The starting design is a 63-residue minibinder against the sulfurtransferase complex subunit TusD from Thalassotalea. It pairs its first strand with a target strand and lays its second helix against a target helix. Nothing here is measured: structures and outcomes alike are computed.

Target sequence: MKTIAVMITSSPLSNLTATSIALVEQLAARYDTEVIGVFFYQEGALNASASTAIPADEYQTIKQWQTLHQAHSIPLHLCITAAEKRGLSDDWQDSTNILPEFTVSGLGEFVSLYSAADQVIQL

Starting design: GKPKSIVINMDSDDNADSVLIIFKDEDDKVFILPVPADDMRRVLENEGEEEVGKKLADLILSQ

A model of the two together, with the target as the first chain:
């Protein structure tokens, strides 16, 4: 069993994001690999936004991350500092604009993922 | 040595001639595998996103 951690730095509107989701899905579906976590950093933090409105005729990036989490139990880690810089907070007016599938974390969690994984893929 | 860190460097638009897959092992040795952007686009158009994901996973895991 090969363990893989993924860092996502591309926004939900990037052309790379559909490829990233397809890659993670295929790695999670293999019998010989396990995706132990996905860490959203930089512009990738926007993938966790409850406020992003993607037109229905475009690729539904955010729904795809939610589906991957639900289908494969993949932890989705959101970097707190990257999120805050982009207007995402878990105490926004006594509520949150972060989707519930994402767990607020710091770069220390990425260091833990990097150390635990056999390979780390950054997209 | 075996690659530990893999970076997939794609432009946010379609201007790049190649997608660069950058493999880095524990000794900081770097290997760069260029994949023609037109080949990836052709697979996407003809076979869909699932097949792009499969081919990319196979490529990364074969190193």
């Amino acid at each position: 069993m090969k363990t893989i951690a993924v860092m996502i730095t591309s926004s939900p509107l990037s052309n790379l994001t559909a490829t990233s989701i397809a890659l993670v899905e295929q790695l999670a579906a293999r019998y010989d690999t396990e995706v132990i976590g996905v860490f959203f950093y930089q512009e990738g933090a926007l993938n966790a936004s409850a406020s992003t409105a993607i037109p229905a005729d475009e690729y539904q990036t955010i729904k795809q991350w939610q589906t991957l989490h639900q289908a494969h139990s993949i932890p989705l880690h959101l970097c707190i500092t990257a999120a805050e810089k982009r207007g995402l907070s878990d105490d926004w007016q006594d509520s949150t604009n972060i989707l519930p599938e994402f767990t607020v974390s710091g770069l220390g969690e990425f260091v833990s993922l990097y150390s635990a994984a056999d390979q780390v893929i950054q997209l | 040595g075996k690659p530990k860190s893999i970076v997939i460097n794609m432009d946010s638009d379609d201007n790049a001639d190649s997608v660069l897959i950058i493999f880095k092992d524990e000794d900081d040795k770097v290997f760069i595998l260029p994949v023609p952007a037109d080949d990836m686009r052709r697979v996407l158009e003809n076979e869909g996103e699932e097949e792009v994901g499969k081919k990319l996973a196979d490529l990364i895991l074969s190193q």

Along the strand, binder K4, I6 and I8 form backbone hydrogen bonds with target V120 and Q122. On the helix, binder L56, A57, I60 and L61 cover a hydrophobic patch around target L23, L27 and I121, while binder D58 forms a salt bridge with target R30. Each mutant is made from and compared with the template, the best design so far.

## Mutant 1

Is the E50Q and A57R variant worth synthesizing for tighter binding?

Result: No, it is predicted to bind far worse. In the template, E50 grazes target Q26 and A57 rests against target L27. Arginine may be too bulky there, but the mutant has no reliable pose to confirm this.

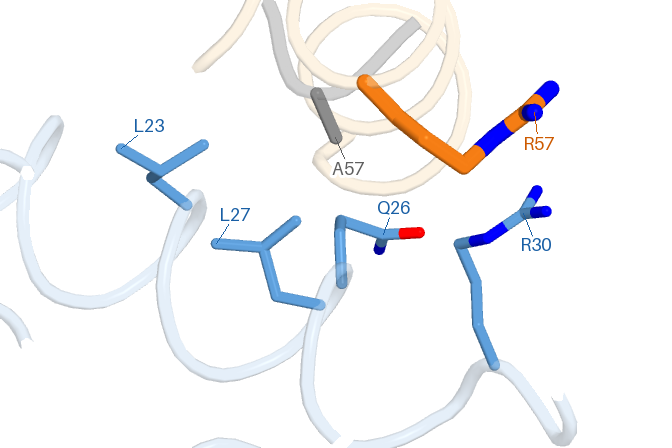
A57R near target L23, Q26, L27 and R30, with the old side chain gray, the new one orange and target residues blue. In every panel, a dashed line is a polar contact in that particular model; the discussion ignores those that don't recur across predictions.

## Mutant 2

Can I order P3L with A57L without worrying about losing binding?

Result: No, predicted binding drops sharply. Binder P3 hydrogen-bonds through its backbone to target Q119, and A57 meets target L27. The new contacts are uncertain; leucine keeps position 57 hydrophobic but may overfill it.

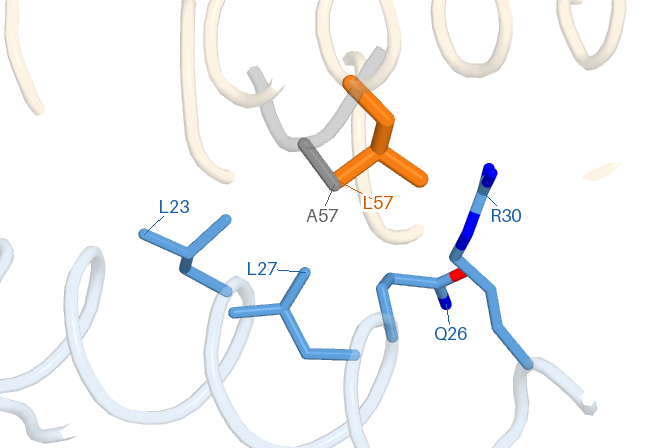
A57L beside target L23, Q26, L27 and R30.

## Mutant 3

Do E50Y and L61T make this a weaker binder?

Result: Yes, far weaker in the prediction, with no dependable placement. Binder L61 lies against target L27, R30 and T33. A shorter, more polar threonine may cover them poorly, though E50Y could also contribute.

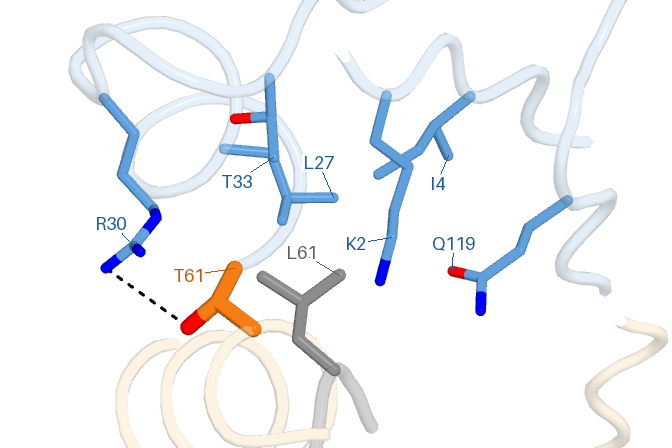
L61T with nearby target residues, including L27, R30 and T33.

## Mutant 4

Is E50L worth making if my goal is tighter binding?

Result: No, it is expected to bind worse. Binder E50 only brushes target Q26, and the leucine mutant cannot be placed reliably, so the contacts do not explain the loss.

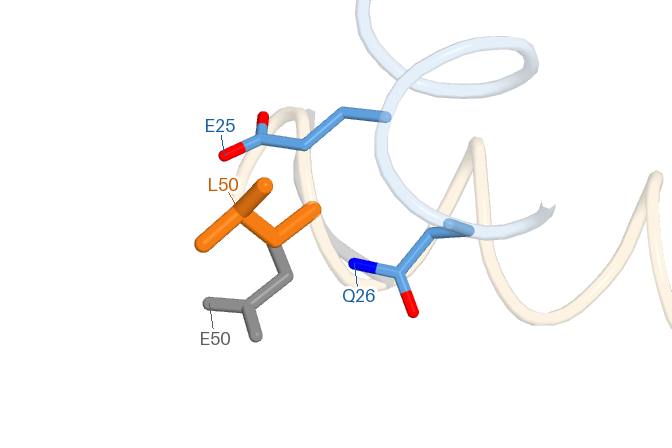
E50L beside target E25 and Q26.

## Mutant 5

Can I introduce L56M and L61Q without losing binding?

Result: No, computed binding falls steeply and the pose is uncertain. Binder L56 covers target L23, while L61 covers target L27. A polar glutamine probably suits this greasy patch poorly, but neither edit is tested alone.

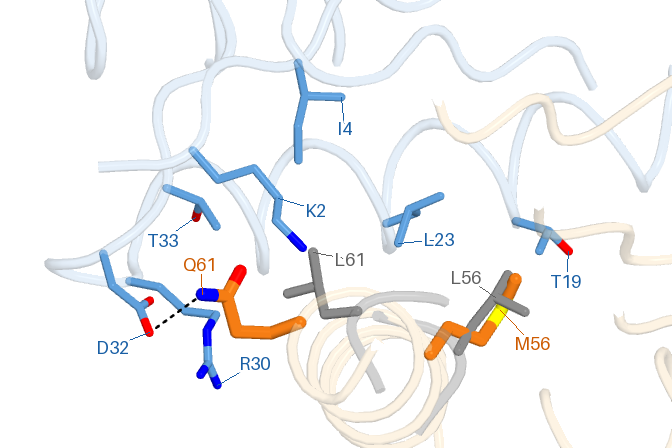
L61Q and L56M among target residues including L23, R30 and T33.

## Mutant 6

Does the pair M10T and A57V weaken the binder?

Result: Yes, it is predicted to be weaker. Binder M10 contacts target L16, and A57 contacts target L27. Branched valine is less comfortable in a helix than alanine, but without a trustworthy pose the cause stays open.

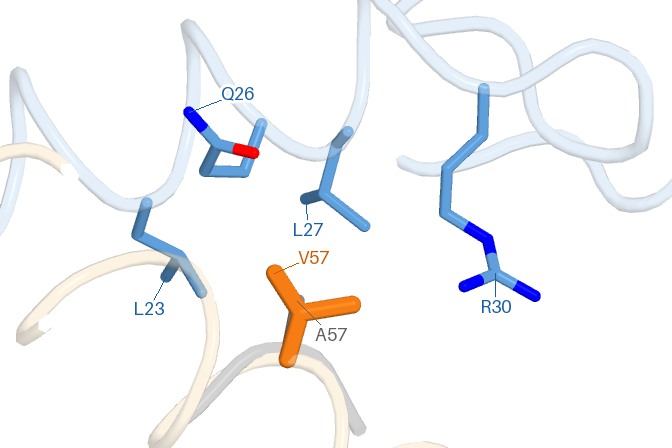
A57V facing target L23, Q26, L27 and R30.

## Mutant 7

Is E50M with I60Y worth synthesizing for a tighter hold?

Result: No, modelled binding is far worse. Binder I60 sits against target L23 and I121, where a tyrosine ring may not fit. The new contacts are unresolved, and E50M may share the blame.

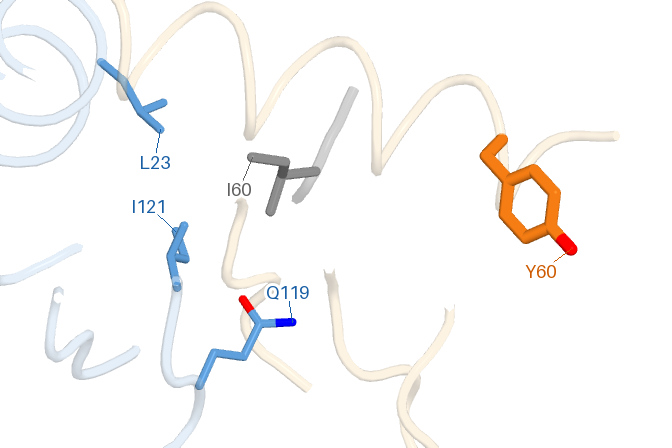
I60Y laid onto the template's pose, near target L23, Q119 and I121.

## Mutant 8

Can I order G53P and expect to keep binding?

Result: No, predicted binding drops greatly and no clear pose emerges. Binder G53 lightly touches target A22, L23 and Q26. Proline adds bulk and lacks the backbone NH that a helix uses, so crowding or distortion is plausible.

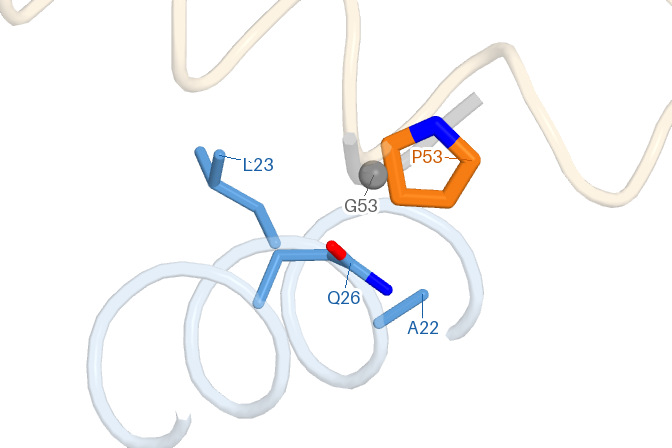
G53P opposite target A22, L23 and Q26.

## Mutant 9

Would I6N and E49D make binding weaker?

Result: Yes, much weaker by prediction, with placement in doubt. Binder I6 leans on target Q119 and I121, and E49 on target Y59. Asparagine may give up hydrophobic contact along the strand, while the shorter aspartate may not reach the tyrosine.

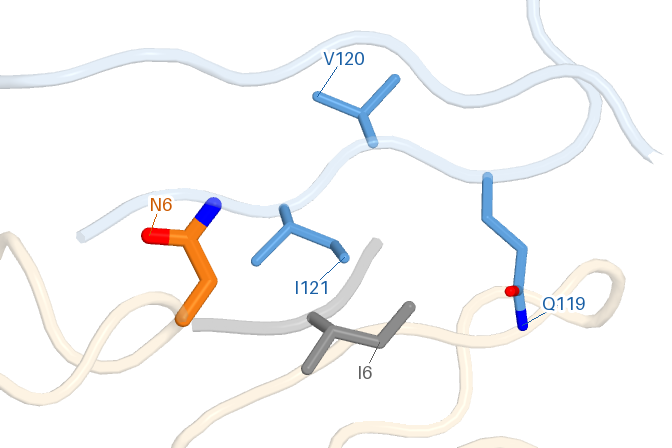
I6N laid onto the template's pose, beside target Q119, V120 and I121.

## Mutant 10

For tighter binding, is G53L with K54H worth making?

Result: No, it is computed to bind far worse. Binder G53 skims the target helix and K54 lies against target Q26. Leucine could hold the helices apart, although the second edit and an unreliable pose leave that unproven.

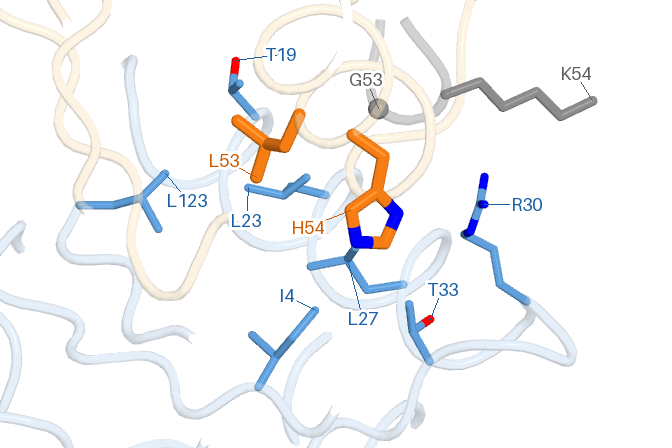
G53L and K54H laid onto the template's pose, with target residues including T19, L23 and L27.

## Mutant 11

Can I use S5K and M10T without sacrificing binding?

Result: No, binding is expected to drop. Binder S5 makes only glancing contact with target Y114 and V120, while M10 rests on target L16. With no firm pose for the mutant, the contacts cannot assign the loss.

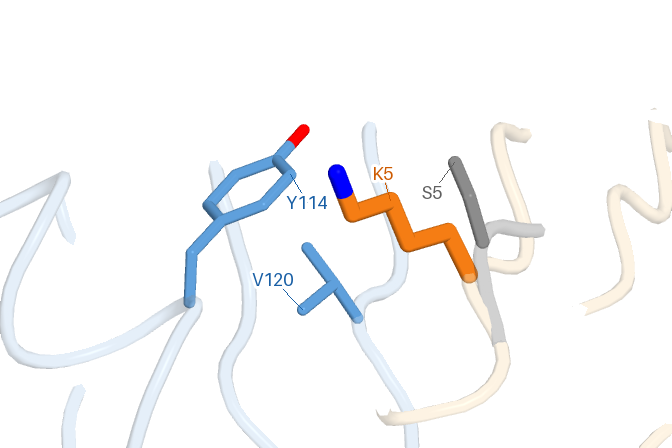
S5K near target Y114 and V120.

## Mutant 12

Is the binder weaker with I8V and A57E?

Result: Yes, predicted binding is far weaker and the pose unsettled. Binder I8 contacts target I121 and L123, and valine offers them one carbon fewer. Glutamate may also bring unwelcome bulk and charge against target L27.

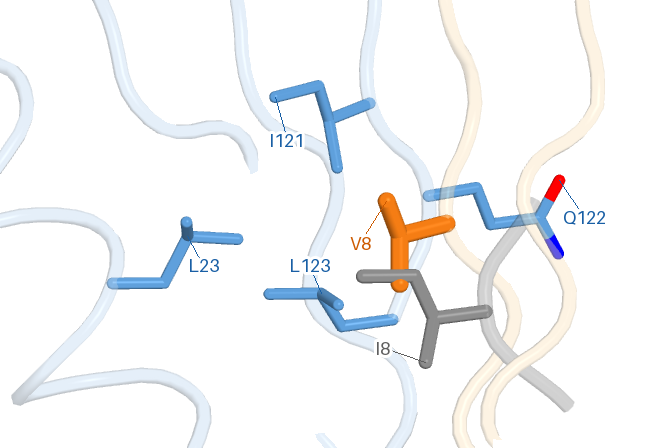
I8V beside target L23, I121, Q122 and L123.

## Mutant 13

Is the K4Y and I60P variant worth synthesizing for better affinity?

Result: No, modelled affinity is far worse, with no convincing pose. Binder K4 hydrogen-bonds to the backbone of target Y114 and A117, which tyrosine may not manage. Proline may disrupt the binder helix where I60 meets target L23 and I121.

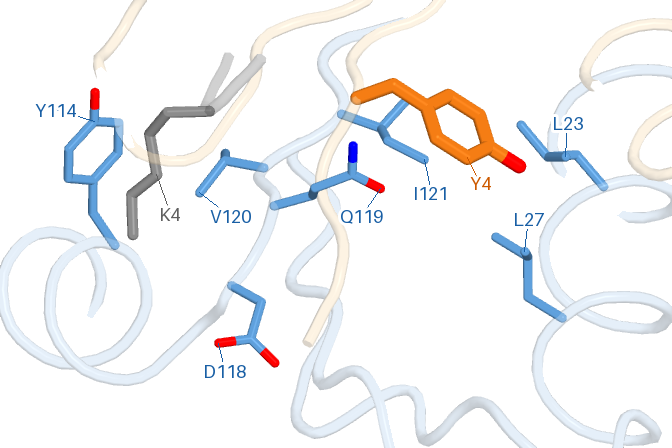
K4Y laid onto the template's pose, with target residues including Y114, D118 and V120.

## Mutant 14

Can I order M10T with S12Y without worrying about losing binding?

Result: Yes, predicted binding improves greatly, and both edits enter the template. Binder S12 only brushes target N15, whereas Y12 hydrogen-bonds to target T19. T10 keeps little of methionine's contact with target L16, and binder E49 gains contact with target A18. Tyrosine's longer reach may help, but no mutant separates these edits.

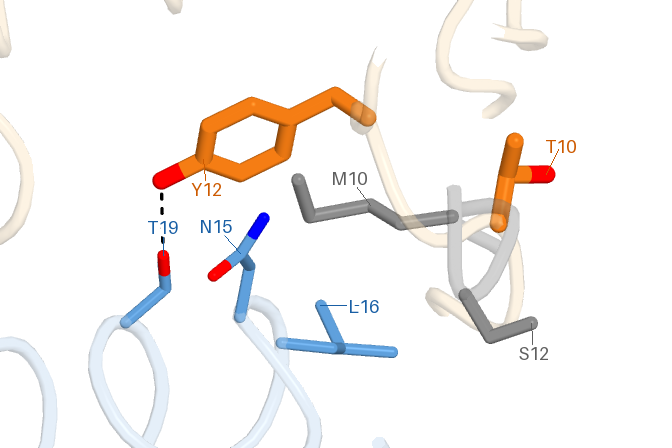
M10T and S12Y near target N15, L16 and T19.

## Mutant 15

Do E49R and E50Y make this a weaker binder?

Result: Yes, far weaker as computed. In the template, E49 touches target A18 and E50 grazes target Q26. Larger side chains and the loss of two negative charges may disturb this region, but the mutant's contacts are uncertain.

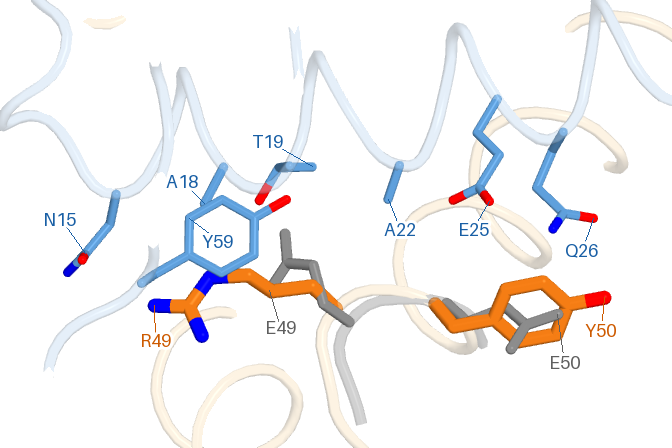
E49R and E50Y with target residues including A18, Q26 and Y59.

## Mutant 16

Is K4I with E50D worth making for tighter binding?

Result: No, it is predicted to bind far worse. Isoleucine still touches target Y114 but loses lysine's hydrogen bonds. Binder P3 and I6 also lose their bonds to target Q119 and V120 respectively, suggesting that the strand pairing frays. Binder D50 sits near target E25, where like charges may repel.

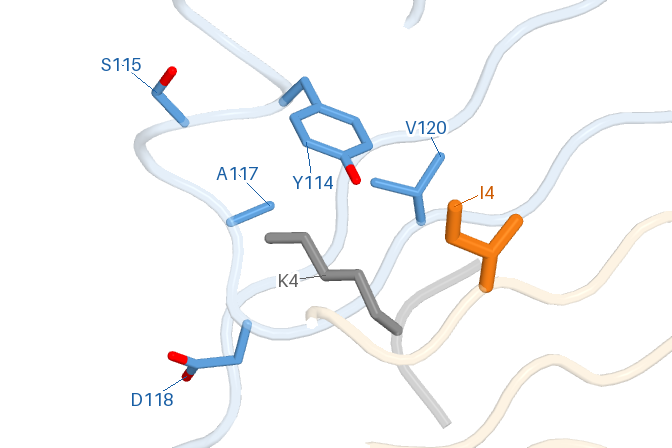
K4I with target residues including Y114, A117 and V120.

## Mutant 17

Can I order P3Y without giving up binding?

Result: Yes, predicted binding improves, and P3Y joins the template. Tyrosine keeps proline's backbone hydrogen bond to target Q119, while binder I60 loses contact with target L23. These contacts do not account for the gain.

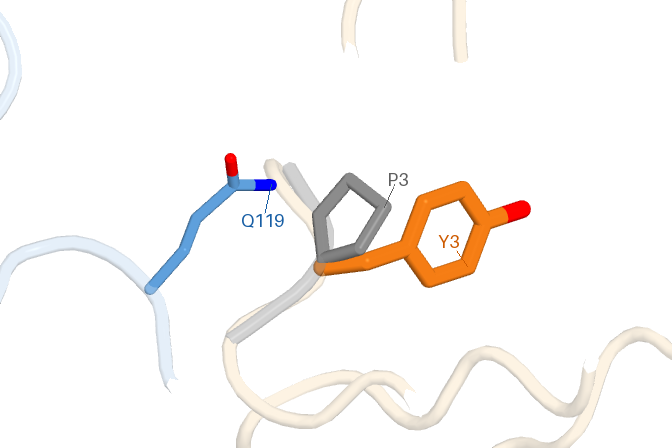
P3Y beside target Q119.

## Mutant 18

Would K4Y and G53M weaken the binder?

Result: Yes, modelled binding is much weaker, with no reliable placement. Tyrosine may forfeit lysine's bonds to target Y114 and A117, and methionine may crowd target A22, L23 and Q26 where glycine fits.

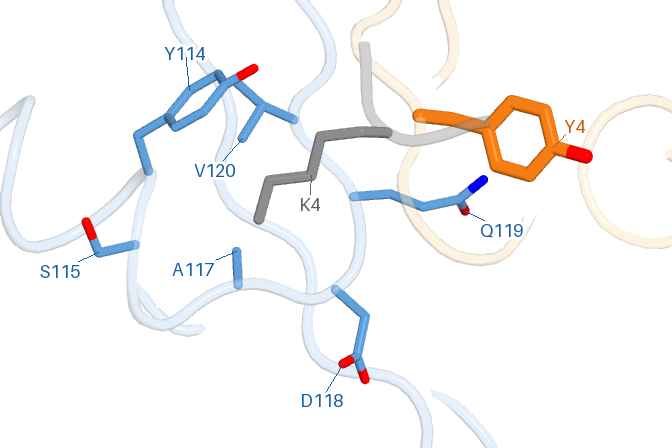
K4Y laid onto the template's pose, with target residues including Y114, A117 and V120.

## Mutant 19

Is the D13N and L44M variant worth synthesizing for tighter binding?

Result: Yes, it is predicted to bind better, and both edits are kept. Where binder D13 only grazes target N15, N13 settles against it and makes a backbone hydrogen bond. Binder D11 gains contact with target N15 and L16 and trades a hydrogen bond to target S14 for one to target T19. Binder Y12 loses its bond to that threonine, and binder V7 its contact with target Q122.

Neither leucine nor methionine at binder position 44 touches the target steadily. Removing a charge may let the acidic loop settle closer, though an indirect effect of L44M remains possible.

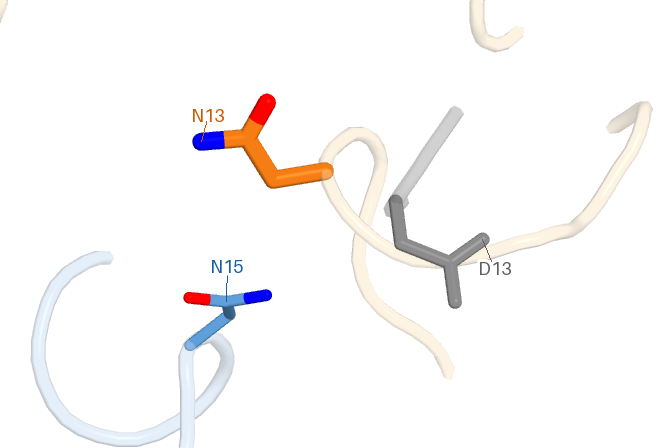
D13N beside target N15, with the old binder laid onto the new pose.

## What does this target want from a binder?

The best design is mutant 19, which carries P3Y, M10T, S12Y, D13N and L44M and is predicted to bind far better than the start.

Final design: GKYKSIVINTDYNDNADSVLIIFKDEDDKVFILPVPADDMRRVMENEGEEEVGKKLADLILSQ

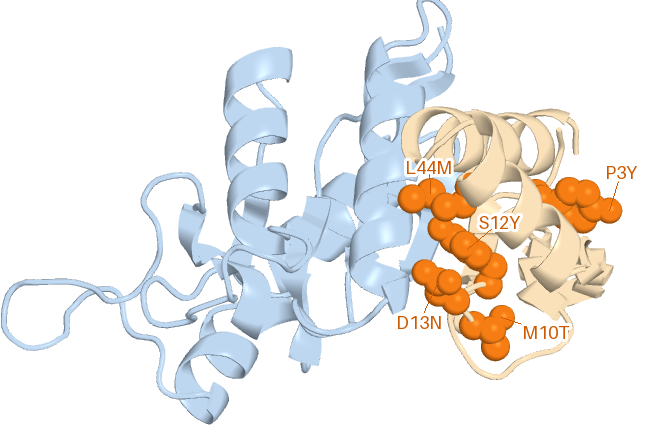
The final complex, with the target pale blue, the binder pale orange and side chains that differ from the start as orange spheres.

The predictions favor keeping the binder's strand paired with target V120 and Q122. Lysine at binder position 4 supplies hydrogen bonds to the backbone of target Y114 and A117, and isoleucines at 6 and 8 cover target I121 and L123.

On the binder helix, they favor small G53 and A57, hydrophobic I60 and L61 over target L23 and L27, and acidic D58 opposite target R30. Binder E49 and K54 remain against target Y59 and Q26. Every mutant that enlarges binder position 53 or 57, makes 6 or 61 polar, or replaces K4 or E50 fares worse. Such changes look best avoided, as does proline in this helix, although most of the evidence comes from paired edits.

The predicted gains all involve binder loops. They favor tyrosine at position 3 and, alongside T10 and Y12, polar D11, N13 and D14 forming hydrogen bonds with target N15 and T19.